The target is an acylphosphatase from Desulfonatronum, a small enzyme that hydrolyses acyl phosphates. Its sequence is: MTRSLNCVFAGKSASAIPGGEFKEWIVNEANNLAITGWVRSLHDDRLEVLAQGTEENLEEFRVHLLQGPPFSKVENLECKWIEYEKSFSAFELRQ

The site spans two helices and their neighbouring loops, and the binder is a nanobody that starts as: EVQLVESGGRLVRTGGSLRLSCAASGRTSSFYAIGWFRQAPGKEREVVAAIQWNGPFTWHADFVKGRFTISRDNAKNTVYLQMNSLKPEDTAVYYCAAQDKGLPGAEGFIYWGQGTQVTVSS

This is the structural model for those sequences.
Amino acid sequence: MTRSLNCVFAGKSASAIPGGEFKEWIVNEANNLAITGWVRSLHDDRLEVLAQGTEENLEEFRVHLLQGPPFSKVENLECKWIEYEKSFSAFELRQ
Amino acid sequence: EVQLVESGGRLVRTGGSLRLSCAASGRTSSFYAIGWFRQAPGKEREVVAAIQWNGPFTWHADFVKGRFTISRDNAKNTVYLQMNSLKPEDTAVYYCAAQDKGLPGAEGFIYWGQGTQVTVSS
Repeated sequence: MTRSLNCVFAGKSASAIPGGEFKEWIVNEANNLAITGWVRSLHDDRLEVLAQGTEENLEEFRVHLLQGPPFSKVENLECKWIEYEKSFSAFELRQ
Repeated sequence: EVQLVESGGRLVRTGGSLRLSCAASGRTSSFYAIGWFRQAPGKEREVVAAIQWNGPFTWHADFVKGRFTISRDNAKNTVYLQMNSLKPEDTAVYYCAAQDKGLPGAEGFIYWGQGTQVTVSS
């Protein structure tokens, strides 16, 4: 059963890795778990993710997001289950 | 027990090339990533490049992009740093370190090698 998860990286991540590479890492992790949806930057430099997939894969994805890419320290990750009207066929990097 | 052993550091001329190796042994199943770090005398240690242990993600610091390339040979449990177009400011002790799974950030790099000296002459 396909579910939707909305996650926001609240606050700034302590990281040596630039934000663009962070979004690319998120795309790679989503693809590895058959997650569709998107990642985008918010106006205050937070990142927002909309993820669709099985509940099992979405929970694993959330654990991966908490770990972050190498060198990254994710300070806050706020996720909530949502009802989303669209279905996505891929995981997209949005600006 | 985890052990990381660097090799390949030596004196090279400006513009030269060098490949560093980081051989990992012991319980590597807990690794999330391997990173190369360097420290010049009187300076803070800085991250140079990183590679996911069991994934495709690589990262290179801006000051080495286009010149250094991190890679991995899984059959040998070895990570490499190919260093091209070397400059005197690349002179440092280079360390490899492994990030443990579940320990985020730079502080998650808890397994360290002894370091290998790279010296780039004018």

All structures and outcomes here come from computation, and none from experiment. Numbering runs sequentially along each chain and follows no antibody scheme.

The starting interface centres on the target loop from Gly68 to Lys73. Target Phe71 lies against binder Phe37, Val47, Ala50, Trp59 and Phe109, while target Pro70 meets binder Tyr32, Ala33, Gln52 and Phe57. Salt bridges join binder Lys65 to target Glu21 and binder Glu107 to target Lys73. Each variant is compared with its parent, the best design so far.

With K101L/A106I in CDR3, predicted affinity increases over the starting design. Ala106 only grazes target Phe71, whereas the larger isoleucine packs against the ring. Position 101 stays in marginal contact with target Gln67. Elsewhere, binder Tyr32 gains a hydrogen bond to target Trp25, and binder Gln52 leaves target Pro70. Fuller burial of Phe71 is a plausible cause, although neither change is tested alone. This variant becomes the parent.

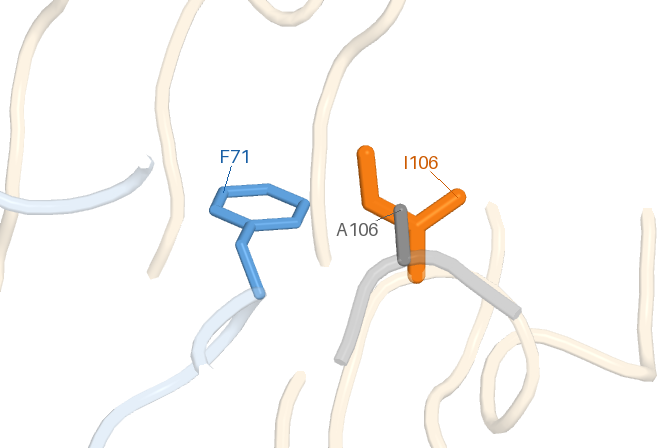
A106I beside target Phe71, with the old side chain gray, the new one orange and the target blue. The close-ups each come from a single predicted structure, whose polar contacts are dashed; the text follows the consensus of the predictions, so the two can differ.

After F57Y in CDR2, the binder is predicted to bind more loosely. Phe57 rests on target Ile17, Trp25, Pro69 and Pro70. Tyrosine gives up Ile17, and binder Pro56 loses its packing with target Asn28. The added hydroxyl may fit poorly in this largely nonpolar patch, and phenylalanine stays.

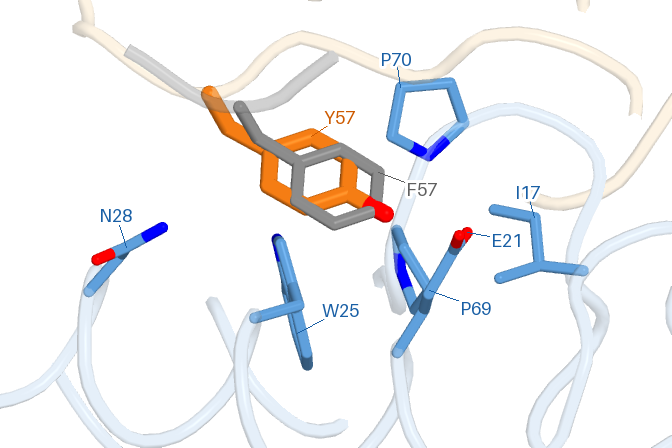
F57Y with target Ile17, Trp25, Asn28, Pro69 and Pro70.

Set against the parent, the Q99E variant is far inferior in predicted binding. Gln99 in CDR3 lightly brushes target Gln67, Pro70 and Phe71, and with glutamate the complex cannot be modelled reliably. Such light contacts do not explain the loss, though burying a negative charge may be costly.

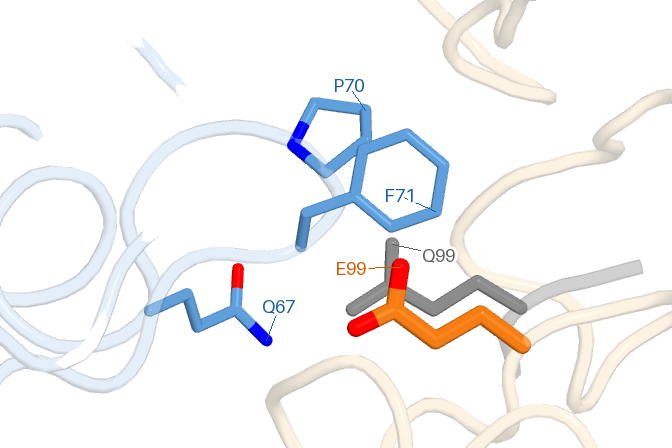
Q99E near target Gln67, Pro70 and Phe71.

The binder bearing N54Q/F57Y is predicted to hold the target less well than the parent. Neither residue at CDR2 position 54 makes a lasting contact, and Tyr57 again lets go of target Ile17. Binder Pro104 picks up target Lys73, but binder Tyr32 loses its bond to target Trp25 and binder Pro56 its packing with target Asn28. The resemblance to F57Y alone suggests that tyrosine is responsible.

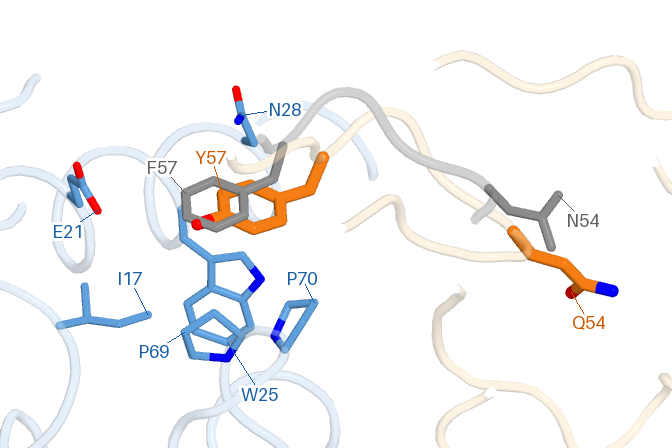
N54Q/F57Y with target Ile17, Trp25, Asn28 and Pro70.

Following G35D in CDR1, computed affinity decreases. Gly35 sits just within reach of target Phe71, and aspartate only skims that residue and Pro70. Binder Gln99 gains a hydrogen bond to the Phe71 backbone, but binder Phe37 loses its packing with the ring. A carboxylate probably disturbs this hydrophobic pocket.

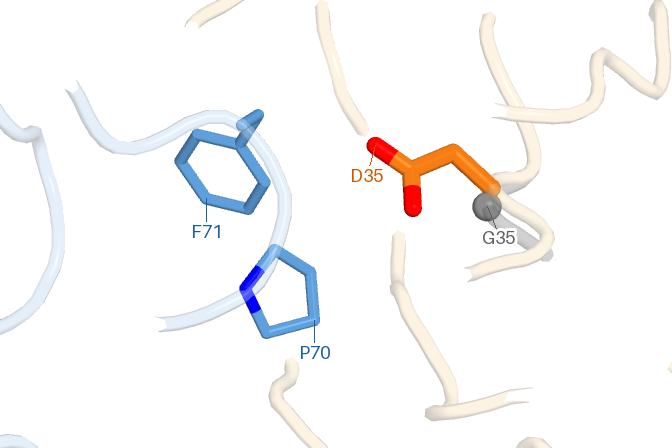
G35D beside target Pro70 and Phe71.

After Y32N/P104T, the binder is expected to bind much more loosely. Tyr32 in CDR1 lies against target Gln67 and Pro70 and hydrogen-bonds to target Trp25 and the Gly68 backbone. The shorter asparagine keeps only Gln67. In CDR3, Thr104 packs against Gln67, which proline only grazed. The lost tyrosine contacts offer an explanation, but the two effects cannot be separated here.

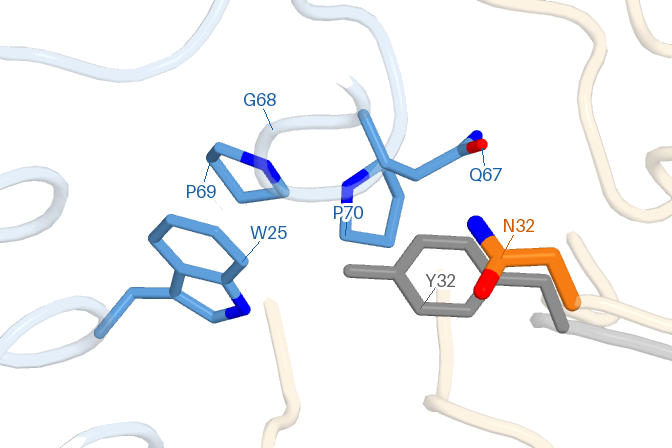
Y32N with target Trp25, Gln67, Gly68 and Pro70.

The S30E/Q52R variant proves superior to the parent in modelled binding. CDR1 position 30 has no stable contact before or after. In CDR2, the hydrogen bond from Gln52 to target Glu29 gives way to a salt bridge and packing from Arg52. Binder Asn54 gains a backbone hydrogen bond to target Asn32, and binder Phe57 trades target Pro69 for Glu24 and Asn28. Pairing a long, positive side chain with the acidic helix residue is the likelier cause, though it is not isolated. Both changes carry forward.

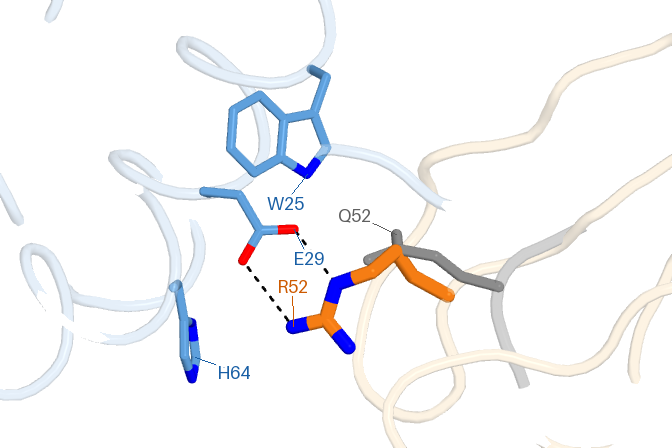
Q52R with target Trp25, Glu29 and His64.

The binder bearing Y32S/L103Q is expected to stick far less well than this new parent, and it has no dependable modelled position. Serine is presumably too short to reach the partners of Tyr32. Leu103 in CDR3 bonds to target Gln67 through its backbone, which glutamine could in principle also do, so its share of the loss is unclear.

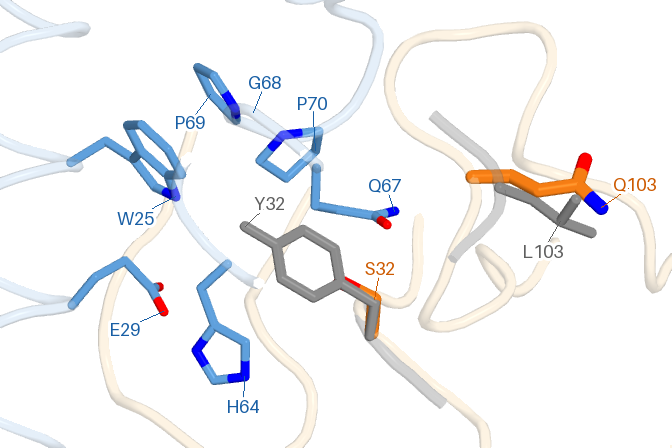
Y32S/L103Q laid onto the parent's pose, with target Trp25, Gln67, Gly68 and Pro70.

With Y32N alone, predicted affinity decreases. Asparagine retains target Gln67 but loses Pro70 and the hydrogen bonds to Trp25 and Gly68. Binder Asp100 also loses a backbone bond to Gln67, and a new bond from binder Arg52 to target His64 does not compensate. A small polar group apparently cannot replace the reach and surface of tyrosine.

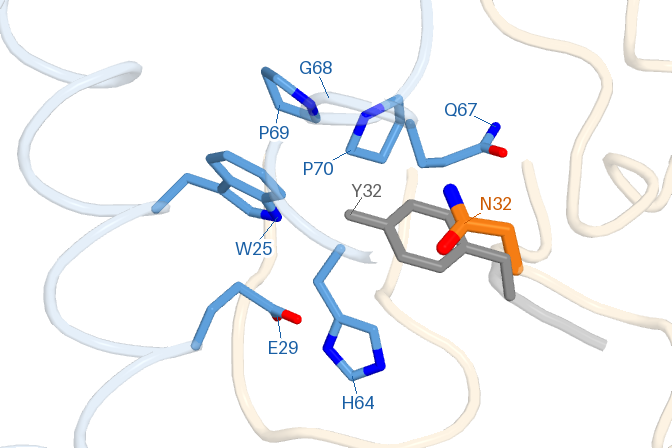
Y32N with target Trp25, His64, Gln67, Gly68 and Pro70.

After Y32Q/G102H, predicted binding is much looser, and no trustworthy arrangement of the complex emerges. The variant removes the Tyr32 ring and adds bulk where Gly102 in CDR3 bonds through its backbone to target Gln67. Either change could contribute.

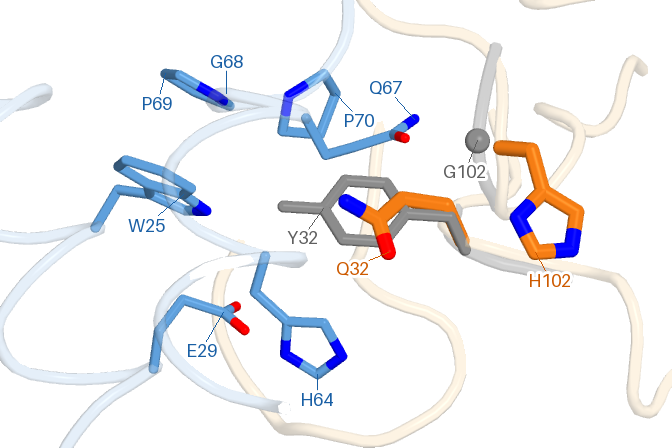
Y32Q/G102H laid onto the parent's pose, with target Trp25, Gln67, Gly68 and Pro70.

Compared with the parent, the G102K variant is inferior in computed binding. The backbone hydrogen bond to target Gln67 disappears, leaving lysine in glancing contact, and binder Tyr32 shifts its packing from target Pro70 to Gly68. Glycine may permit a loop conformation that lysine cannot easily adopt.

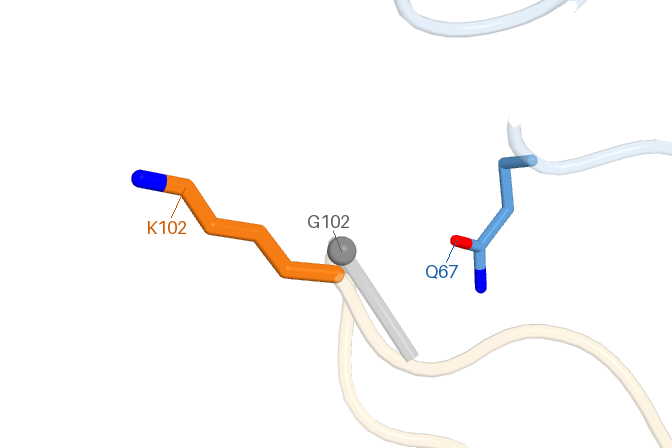
G102K beside target Gln67.

The binder bearing N54Q is predicted to hold the target better than the parent. Position 54 keeps its backbone hydrogen bond to target Asn32 and adds one to Asn28. The backbone of binder Phe57 also bonds to Asn28, while binder Tyr32 loses its packing with target Pro70. Since the new bonds use the backbone, glutamine may help by settling CDR2 against the helix. Its earlier appearance came with F57Y and without S30E/Q52R, and either difference could explain the contrast. This variant becomes the parent.

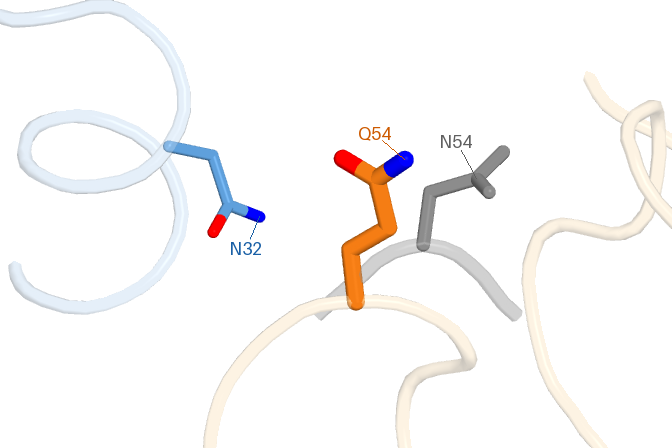
N54Q beside target Asn32.

Following Y32R, computed affinity falls sharply, and the binder can no longer be placed with confidence. Arginine is long and can donate hydrogen bonds, but its flexible, charged side chain seems a poor substitute for a flat ring among target Trp25, Gln67 and Gly68.

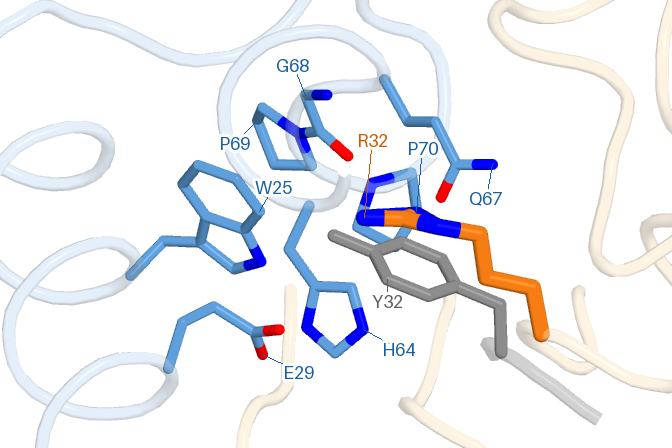
Y32R with target Trp25, Glu29, Gln67 and Gly68.

After Y32F/P56T, the binder is predicted to bind more loosely. Phe32 packs against target Trp25 and Gln67 but lacks the hydrogen bonds to Trp25 and Gly68. In CDR2, Thr56 forms a backbone bond to target Asn28, which proline scarcely met, and binder Arg52 gains a bond to target His64. The missing hydroxyl is a reasonable suspect, although losing the rigidity of proline could also matter.

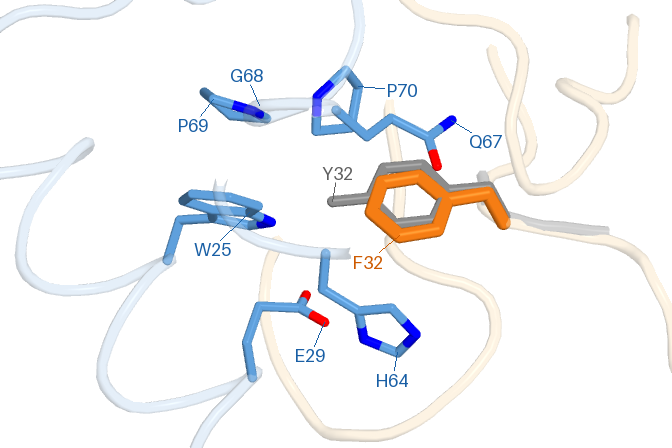
Y32F with target Trp25, His64, Gln67 and Gly68.

Against the parent, the Q54S/F57N variant is far inferior in modelled binding. Ser54 preserves the backbone bonds to target Asn28 and Asn32. Asn57 still meets target Trp25 and Asn28 but loses Glu24 and Pro70. Binder Trp59 leaves target Phe71 for Trp25 and Pro69, binder Arg52 loses its packing with target Glu29, and the salt bridge from binder Lys65 to target Glu21 breaks. This pattern suggests that the ring at 57 supports its neighbours, though a role for Q54S is not excluded.

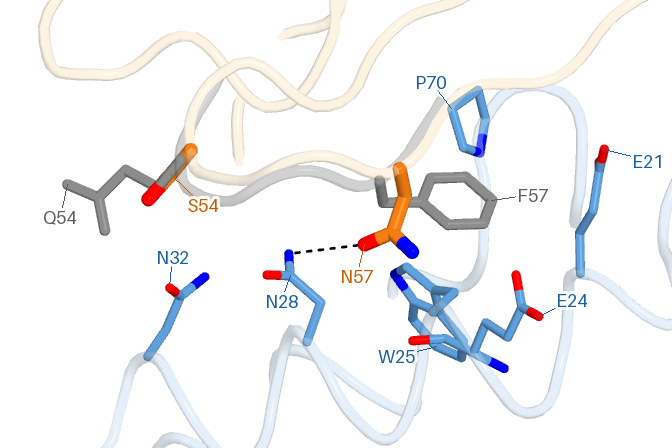
Q54S/F57N with target Glu24, Trp25, Asn28, Asn32 and Pro70.

The binder bearing Y32A/G105P is expected to stick much less well than the parent, and its placement is uncertain. Alanine lacks both the ring and the hydroxyl of Tyr32. Gly105 in CDR3 pairs backbone to backbone with target Ser72, and proline, being rigid and without an amide hydrogen, could disrupt that bond.

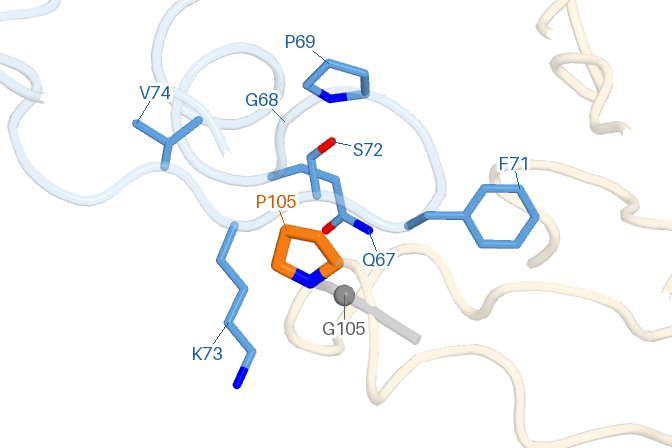
G105P laid onto the parent's pose, with target Phe71, Ser72 and Lys73.

With Y32F/G35N, predicted affinity drops steeply, and there is no reliable structure to inspect. Phenylalanine again removes the hydroxyl at 32, while asparagine may crowd the pocket for target Phe71, as aspartate may have done. The parent is retained.

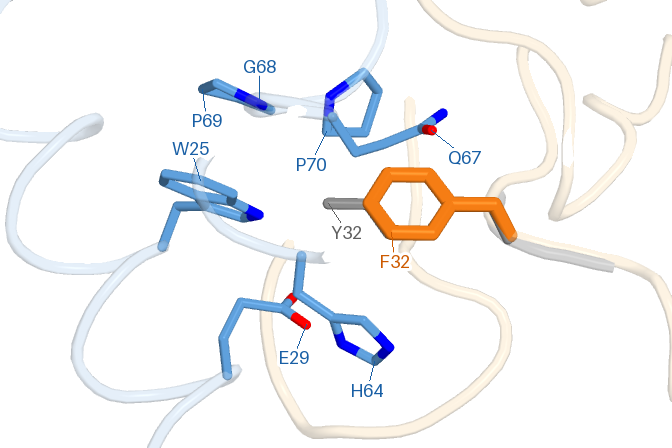
Y32F laid onto the parent's pose, with target Trp25, Gln67, Gly68 and Pro70.

The best design overall carries S30E/Q52R/N54Q/K101L/A106I. Its interface is modelled with confidence, and it is predicted to bind far better than the start. Its sequence is: EVQLVESGGRLVRTGGSLRLSCAASGRTSEFYAIGWFRQAPGKEREVVAAIRWQGPFTWHADFVKGRFTISRDNAKNTVYLQMNSLKPEDTAVYYCAAQDLGLPGIEGFIYWGQGTQVTVSS

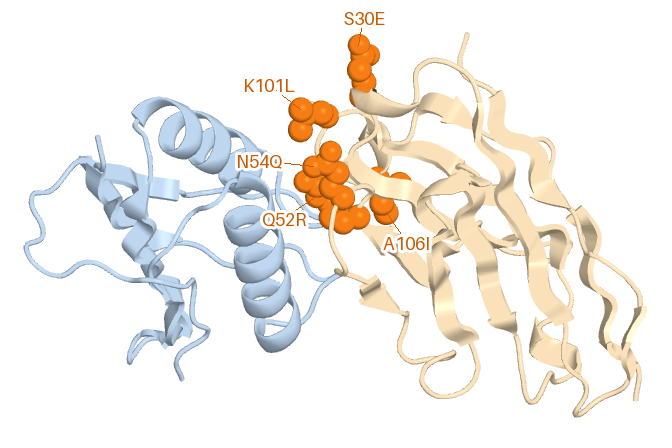
The final complex, with the target pale blue, the binder pale orange and the changed side chains as orange spheres.

The predictions favor a hydrophobic enclosure for target Phe71, built from binder Phe37, Val47, Ala50, Trp59, Ile106 and Phe109. They favor tyrosine at 32, which combines packing against target Gln67 with hydrogen bonds to Trp25 and Gly68; every variant replacing it fares worse. Along the target helix, the preferred CDR2 has arginine at 52 facing Glu29, glutamine at 54 beside Asn28 and Asn32, and phenylalanine at 57 against Trp25. The best design also rests Leu101 against target His64 and Gln67, and keeps the salt bridges of binder Lys65 and Glu107 and the backbone bonds of Gly102 and Gly105. The predictions argue against acidic residues at 35 or 99, more polar side chains at 57, and replacing the glycine at 102 or, less certainly, at 105.